User: Which surface of the target does this nanobody cover? The target is a LuxR family transcriptional regulator from Dermacoccus, possibly just one domain of it.

Target sequence: MVDQARVGGPQGPAAESVLDTLTPREHEVFSHIAEGLTNRGIAKRLVVTEGAVEKHVQRIFTKLDLHTVGDEHRRVAAVLTFLRSS

Starting nanobody: EVQLVESGGGLVQPGGSLRLSCAASGRISYMKVAGWYRQAPGKGRELVAGITGNGRITGYADSVKGRFTISRDNAKNTLYLQMNSLRPEDTAVYYCAFLDVTRRPTSPSYYVYWGQGTLVTVSS

In silico complex, binder last:
Amino acid sequence: MVDQARVGGPQGPAAESVLDTLTPREHEVFSHIAEGLTNRGIAKRLVVTEGAVEKHVQRIFTKLDLHTVGDEHRRVAAVLTFLRSS
Amino acid sequence: EVQLVESGGGLVQPGGSLRLSCAASGRISYMKVAGWYRQAPGKGRELVAGITGNGRITGYADSVKGRFTISRDNAKNTLYLQMNSLRPEDTAVYYCAFLDVTRRPTSPSYYVYWGQGTLVTVSS
């Protein structure tokens, strides 16, 4: 197929990721962003208020240096940042 | 075990179209985010497009916006990349990847599953 083909299964550890700055709770919230859930969906999943989710989401965006206008653009950027860090 | 198999690559003329597929097998119900990457000869691998687990949010590299569309069919465990208006600079080996973002590793990384790649050549 290709000279450097990778087969399925886990690949070795990536270089240090910007995602390593996230707290365990922030990782949990980010996993649901990556799933595609809205803040309401995340709040329901985690059994917390939407306000609490929004706080975590804003902290995640700050840590990922995502200062773009509009929440939807930031969510796209966050997903792309995660994929690029992998 | 998770296995990813890309297909749909080939030789196409500039301005042409191809649709890449990535069929995932194994226990993949916990995979969340997925993407297509490419690596041109002599260059590093770059992210082309990404999609969330439920398919609601997609994102693209600037070089392919408006020409490429990522999608997924979770019932078939398949990821797609529709590539339109192809240019010679799109020539590369294209890889799909699925990431398990639900695991906070006690180790330093998340798990990423890669396919073996499919070659796309855009040439007259």

Expert: It covers a largely helical surface, including the target's hydrophobic Val76, Leu80, Phe82 and Leu83, a stretch from His27 to Glu35, and the loop at Gly36. Numbering runs sequentially along each chain, without an antibody scheme. All structures and binding effects here are computed, not measured, and may be mistaken.

User: Do the binder substitutions Tyr110Gly, Tyr111Asn and Val112Ile bring about stronger binding than the starting sequence?

Expert: No, predicted binding weakens. Binder Tyr110 lies against target Leu19, His27 and Phe82 and hydrogen-bonds to His27, while the other two residues only graze the target. The variant cannot be placed reliably. Losing the ring is a plausible cause, though this step does not isolate it.

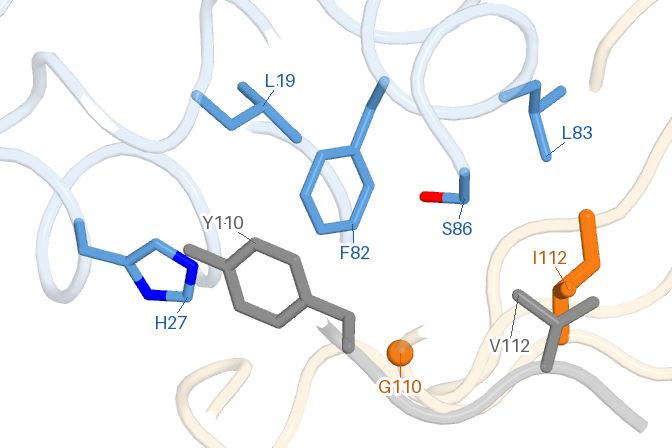
Tyr110Gly and Val112Ile near target Leu19, His27, Phe82 and Ser86, with old side chains gray, new ones orange and target residues blue. Throughout, dashed lines are the polar contacts of just the one model drawn; a bond that most other predictions lack is treated as absent in the text.

User: Does binding get worse or better with Gly50Pro and Thr102Asp?

Expert: Worse, the prediction says. Binder Gly50 just brushes target Leu80 and Leu83, and Thr102 has no lasting contact. No dependable complex emerges; proline may distort the strand leading into CDR2.

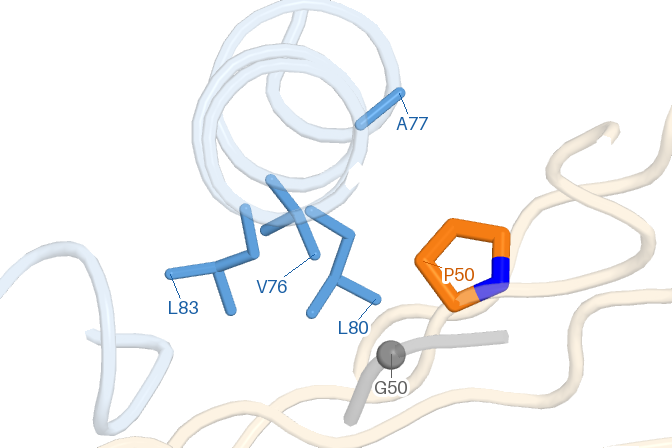
Gly50Pro beside target Val76, Ala77, Leu80 and Leu83.

User: Do Ile51Leu and Val112Tyr favour binding or disfavour it?

Expert: They are predicted to disfavour it. Binder Ile51 only skims target Leu83, as Val112 does Pro10, Gln11 and Ser86. The variant's position is uncertain, and such faint contacts do not explain why.

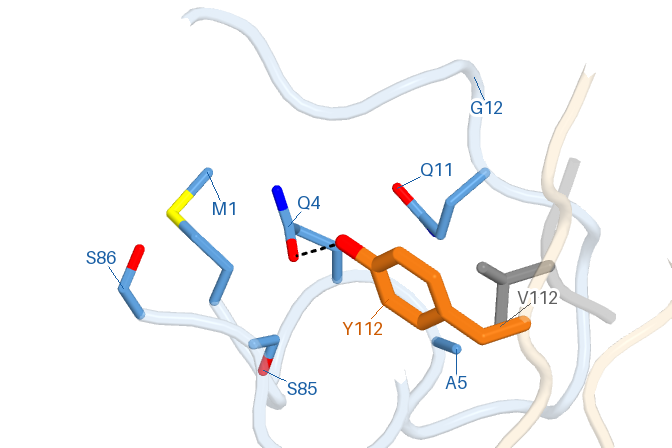
Val112Tyr near target Gln11, Gly12, Ser85 and Ser86.

User: With Thr52Ser, Asp100Gly and Val112Ser, would the binder lose grip?

Expert: No, its predicted grip tightens, and this becomes the parent sequence. Binder Thr52 rests on target Ala34 and Gly36, whereas serine touches them only lightly. Gly100 grazes target Phe82, and Ser112 has no regular contact. The binder shifts, bringing its Ile57 onto target Val79 and its Pro108 onto His27. Smaller side chains may let it settle, but the credit is shared.

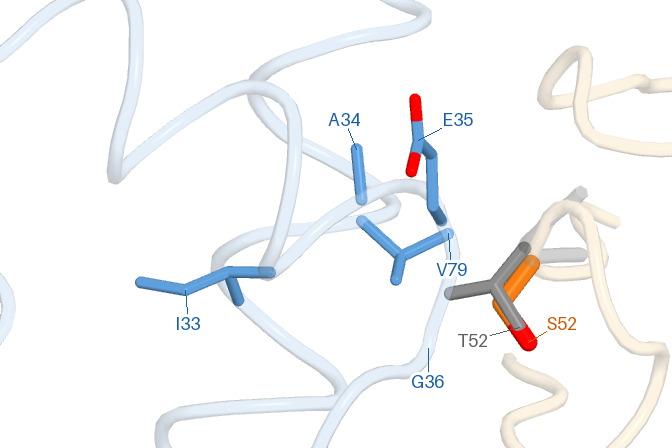
Thr52Ser beside target Ala34, Glu35, Gly36 and Val79.

User: Do Pro108Thr and Tyr113Leu give stronger binding than the new parent sequence?

Expert: No, computed binding weakens. Binder position 108 still meets target His27, while position 113 moves from target Ala5 to Val7 as the binder shifts. Proline's stiffness may help shape CDR3, but the contacts offer no clear explanation.

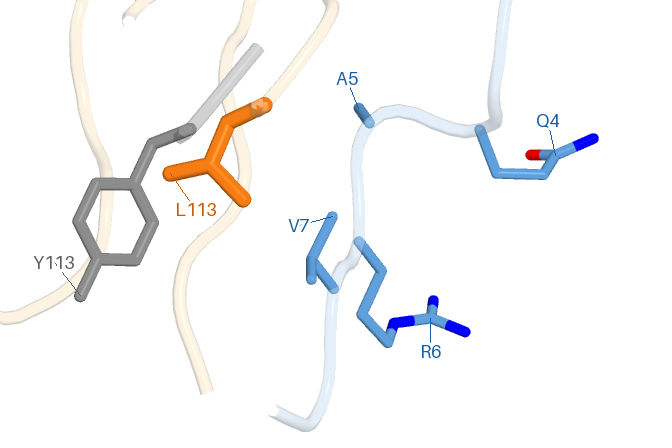
Tyr113Leu near target Gln4, Ala5, Arg6 and Val7.

User: Is binding worse or better with Ile57His and Tyr110Trp?

Expert: Worse, as modelled. Binder position 57 leaves target Arg75, Val76 and Val79 to hydrogen-bond with the Gly36 backbone. Trp110 keeps a bond to target His27 but trades Phe82 and Ser86 for Phe30, Ser31 and Ala34. The shifted binder gains a salt bridge from its Lys32 to target Glu35, yet its Val33 loses Phe82 and Leu83. The polar gains apparently cannot repay the hydrophobic losses.

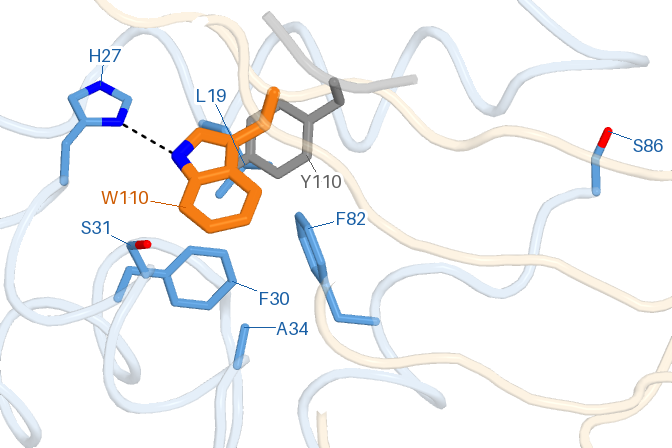
Tyr110Trp among target Leu19, His27, Phe30, Ser31, Ala34 and Phe82.

User: Do Lys32Asn and Arg103Leu favour or disfavour binding?

Expert: They strongly favour it in the prediction, and both enter the parent sequence. Binder position 32 has no consistent contact before or after. Arg103 has none either, but Leu103 settles against target His27 and Glu28. Leucine probably covers the histidine ring and the glutamate's carbon stem, though Asn32 may also contribute.

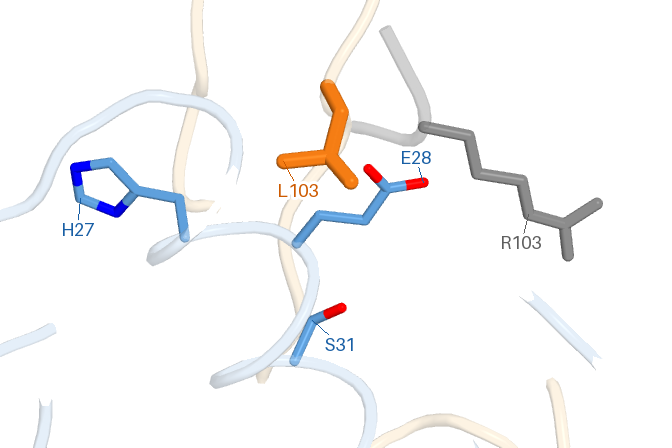
Arg103Leu beside target His27, Glu28 and Ser31.

User: Would Gly59Ala and Pro108Arg cost the binder its grip?

Expert: Yes, the modelled grip loosens greatly. Binder Ala59 presses on target Leu80, which glycine only brushes. Arg108 keeps target His27 and adds a hydrogen bond to the Pro24 backbone. But the binder moves, its Leu47 losing Leu80 and its Val101 losing target Ser31, so the new contacts seem to displace established ones.

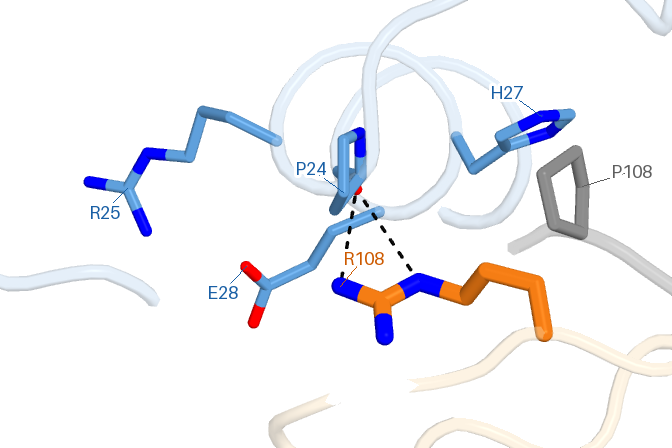
Pro108Arg near target Pro24, His27 and Glu28, with the old binder laid onto the new pose.

User: Do Met31Leu and Ile57Asp strengthen binding?

Expert: No, predicted binding weakens sharply, with no trustworthy placement. In the parent sequence, binder Met31 leans on target Glu35, and Ile57 on Gly36, Arg75, Val76 and Val79. Burying a carboxylate against the valines would probably be costly, even with arginine nearby.

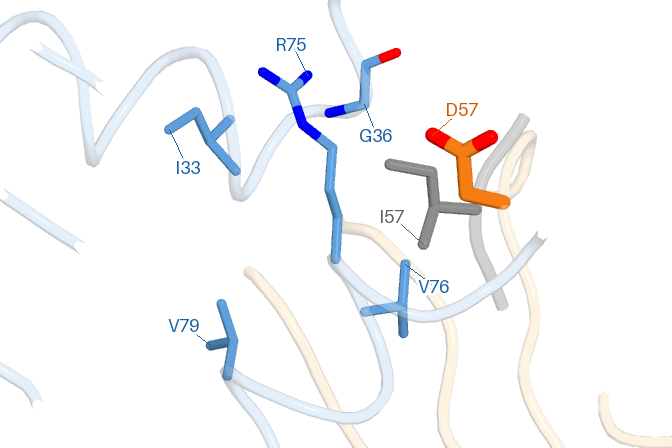
Ile57Asp near target Gly36, Arg75, Val76 and Val79.

User: Does binding get worse or better with Ile57Leu and Ser109Lys?

Expert: Better, by prediction, and the parent sequence takes both. Binder Leu57 keeps target Arg75, Val76 and Val79 but releases Gly36. Binder Arg56 now hydrogen-bonds to the Gly36 backbone and forms a salt bridge with target Glu72, despite the like charge of Arg75 close by. Leucine's different branching may make room for this. Position 109 has no stable contact either way, so its share is unknown.

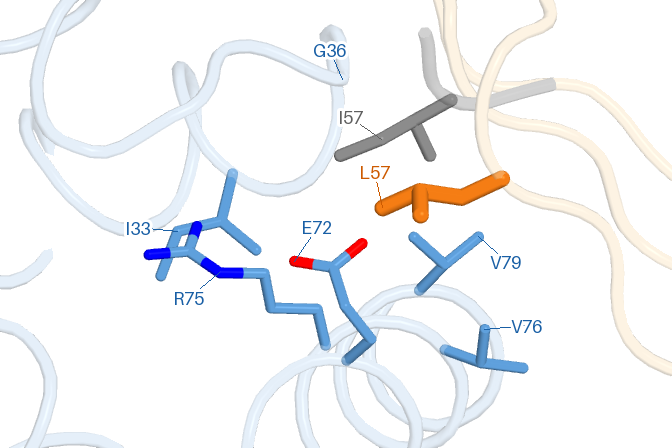
Ile57Leu beside target Gly36, Glu72, Arg75, Val76 and Val79.

User: Do Tyr110Phe and Ser112Ala favour binding or disfavour it?

Expert: They are predicted to disfavour it heavily. Without a hydroxyl, binder Phe110 loses the hydrogen bond to target His27 and moves from Phe82 toward Phe30 and Ser31. Position 112 remains marginal. The binder slides, gaining bonds to target Glu35 while its Val33 comes off Phe82 and Leu83. The hydroxyl may help hold the ring in register.

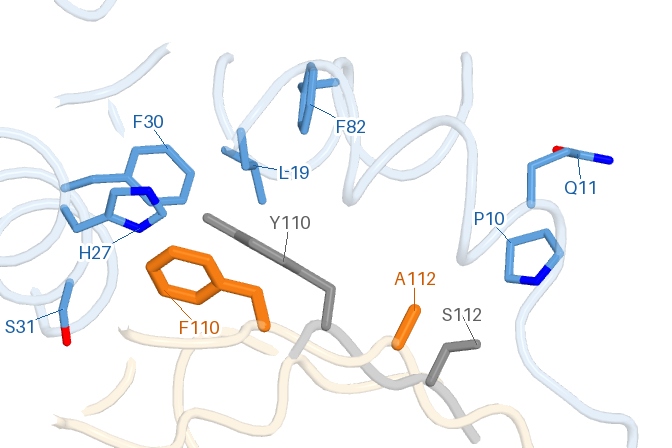
Tyr110Phe and Ser112Ala with target Pro10, Leu19, His27, Phe30, Ser31 and Phe82.

User: Would a variant with Met31His and Gly100Val lose grip?

Expert: Yes, its expected grip loosens. Binder His31 turns methionine's contact with target Glu35 into a hydrogen bond and reaches target Ser31 and His32. Val100 loses glycine's light touch on target Phe82. The contacts, mostly gains, do not explain the result; valine might restrict the CDR3 backbone.

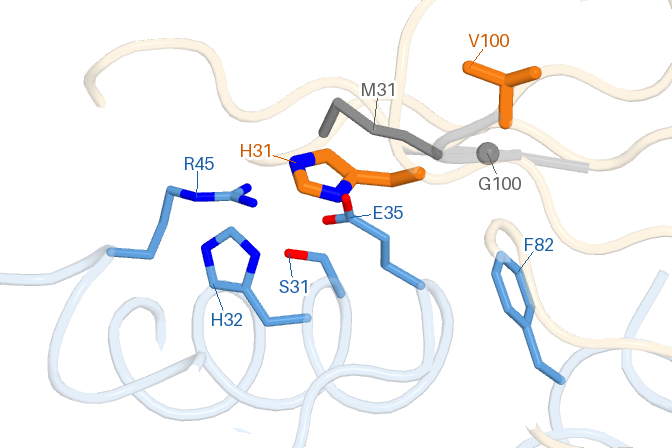
Met31His and Gly100Val with target Ser31, His32, Glu35 and Phe82.

User: Do Leu57Asp and Gly100Arg bring stronger binding than the parent sequence?

Expert: No, computed binding is far weaker. Binder Asp57 only skims target Gly36 and Val76, giving up leucine's close fit, and Arg100 finds no regular partner. The binder shifts, and its Arg56 loses both Gly36 and Glu72. This again suggests that the valine patch is a poor place for an acid.

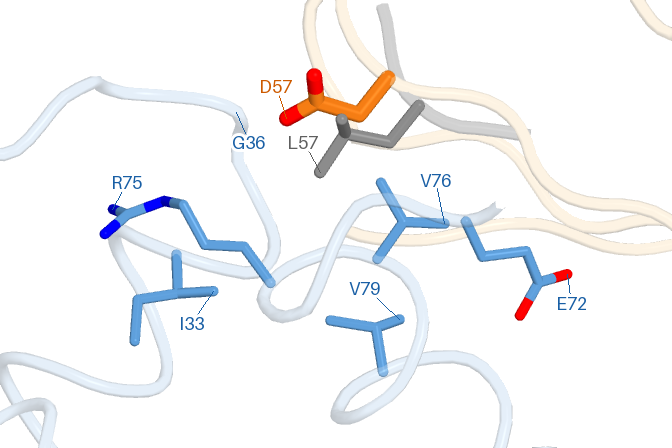
Leu57Asp near target Gly36, Glu72, Arg75, Val76 and Val79.

User: Is binding worse or better with Gly50Val, Gly53Lys and Tyr110Trp?

Expert: Much worse, as predicted, and the binder sits in a different orientation. Its Val50 pushes against target Ala77 and Leu80. Gly53 forms backbone hydrogen bonds with target Ala34 and Glu35, but lysine keeps only the bond to Ala34. Trp110 leaves target His27 and Phe82 for Glu16, Phe30 and Ser31. The combined bulk probably does not fit the earlier arrangement.

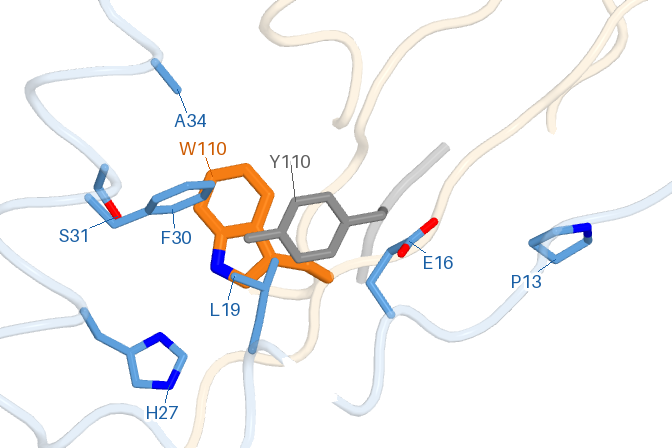
Tyr110Trp near target Glu16, Leu19, His27, Phe30 and Ser31.

User: Do Gly50Leu and Leu57Gln favour or disfavour binding?

Expert: They strongly disfavour it in the model, which finds no convincing complex. Leucine at binder position 50 may crowd target Leu80 and Leu83, while Gln57 would put a polar amide where leucine covers Val76 and Val79. Either could be responsible.

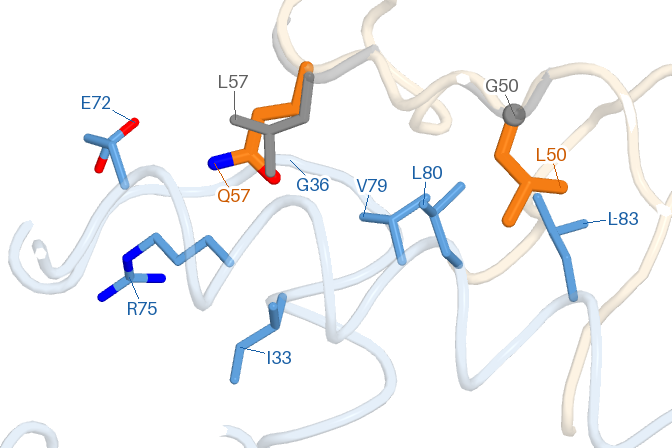
Leu57Gln and Gly50Leu near target Arg75, Val79, Leu80 and Leu83, with the variant laid onto the earlier design's pose.

User: With Asn54Met and Tyr110Ser, would the binder lose grip?

Expert: Yes, the predicted grip loosens greatly, and its placement is unclear. Binder Asn54 hydrogen-bonds to the backbone of target Glu35 and Gly36, which methionine's side chain cannot readily do. Ser110 keeps a hydroxyl but is probably too short to span target Leu19, His27 and Phe82.

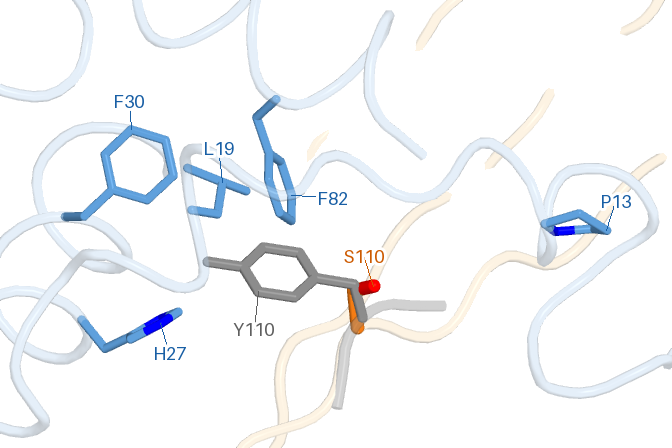
Tyr110Ser near target Leu19, His27, Phe30 and Phe82.

User: Do Gly53Pro and Tyr113Phe give stronger binding?

Expert: No, modelled binding is far weaker, with no reliable pose. Binder Tyr113 has no persistent contact, whereas Gly53 pairs its backbone with target Ala34 and Glu35. Proline lacks the backbone NH and restricts the turn, making it the likelier cause.

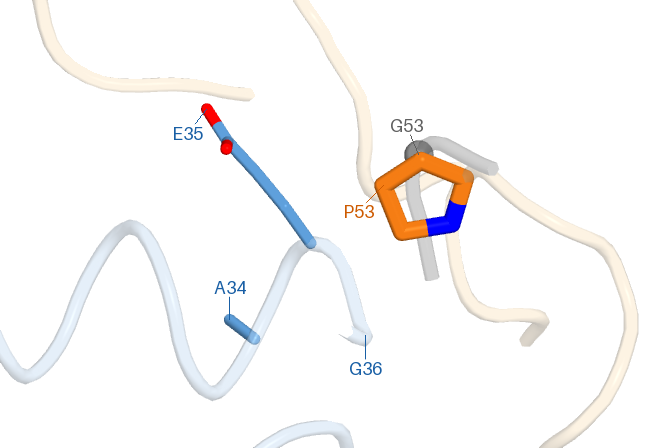
Gly53Pro beside target Ala34, Glu35 and Gly36.

User: Which design is best overall, and what does this target want?

Expert: The best carries Lys32Asn, Thr52Ser, Ile57Leu, Asp100Gly, Arg103Leu, Ser109Lys and Val112Ser. It is predicted to bind far better than the start, with a confidently modelled interface.

Final nanobody: EVQLVESGGGLVQPGGSLRLSCAASGRISYMNVAGWYRQAPGKGRELVAGISGNGRLTGYADSVKGRFTISRDNAKNTLYLQMNSLRPEDTAVYYCAFLGVTLRPTSPKYYSYWGQGTLVTVSS

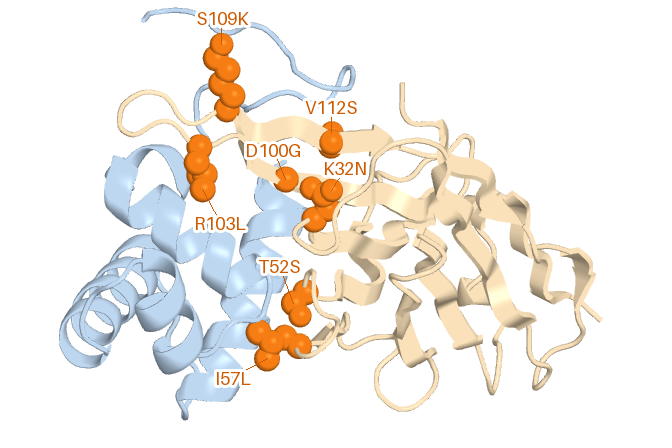
The final complex, with the target pale blue, the binder pale orange and side chains that differ from the start as orange spheres.

The predictions favour hydrophobic cover of the target's Leu80, Phe82 and Leu83, shared among binder Val33, Tyr37, Leu47, Leu99 and Val101. They favour an aliphatic residue such as leucine at binder position 57 over target Val76 and Val79, with binder Arg56 reaching Glu72. Binder Gly53 and Asn54 supply hydrogen bonds to the target backbone from Ala34 to Gly36. In CDR3, tyrosine at 110 offers a ring for target Leu19 and Phe82 and a hydroxyl for His27, supported by binder Pro108 on His27 and Leu103 on Glu28.

Because every step combines substitutions, advice on single positions is inference. The predictions argue against replacing the binder's glycines at 50, 53 and 100, putting polar or acidic residues at 57, exchanging Tyr110 even for another aromatic, and adding hydrogen bonds at the cost of the hydrophobic contacts around target Phe82 and Leu83.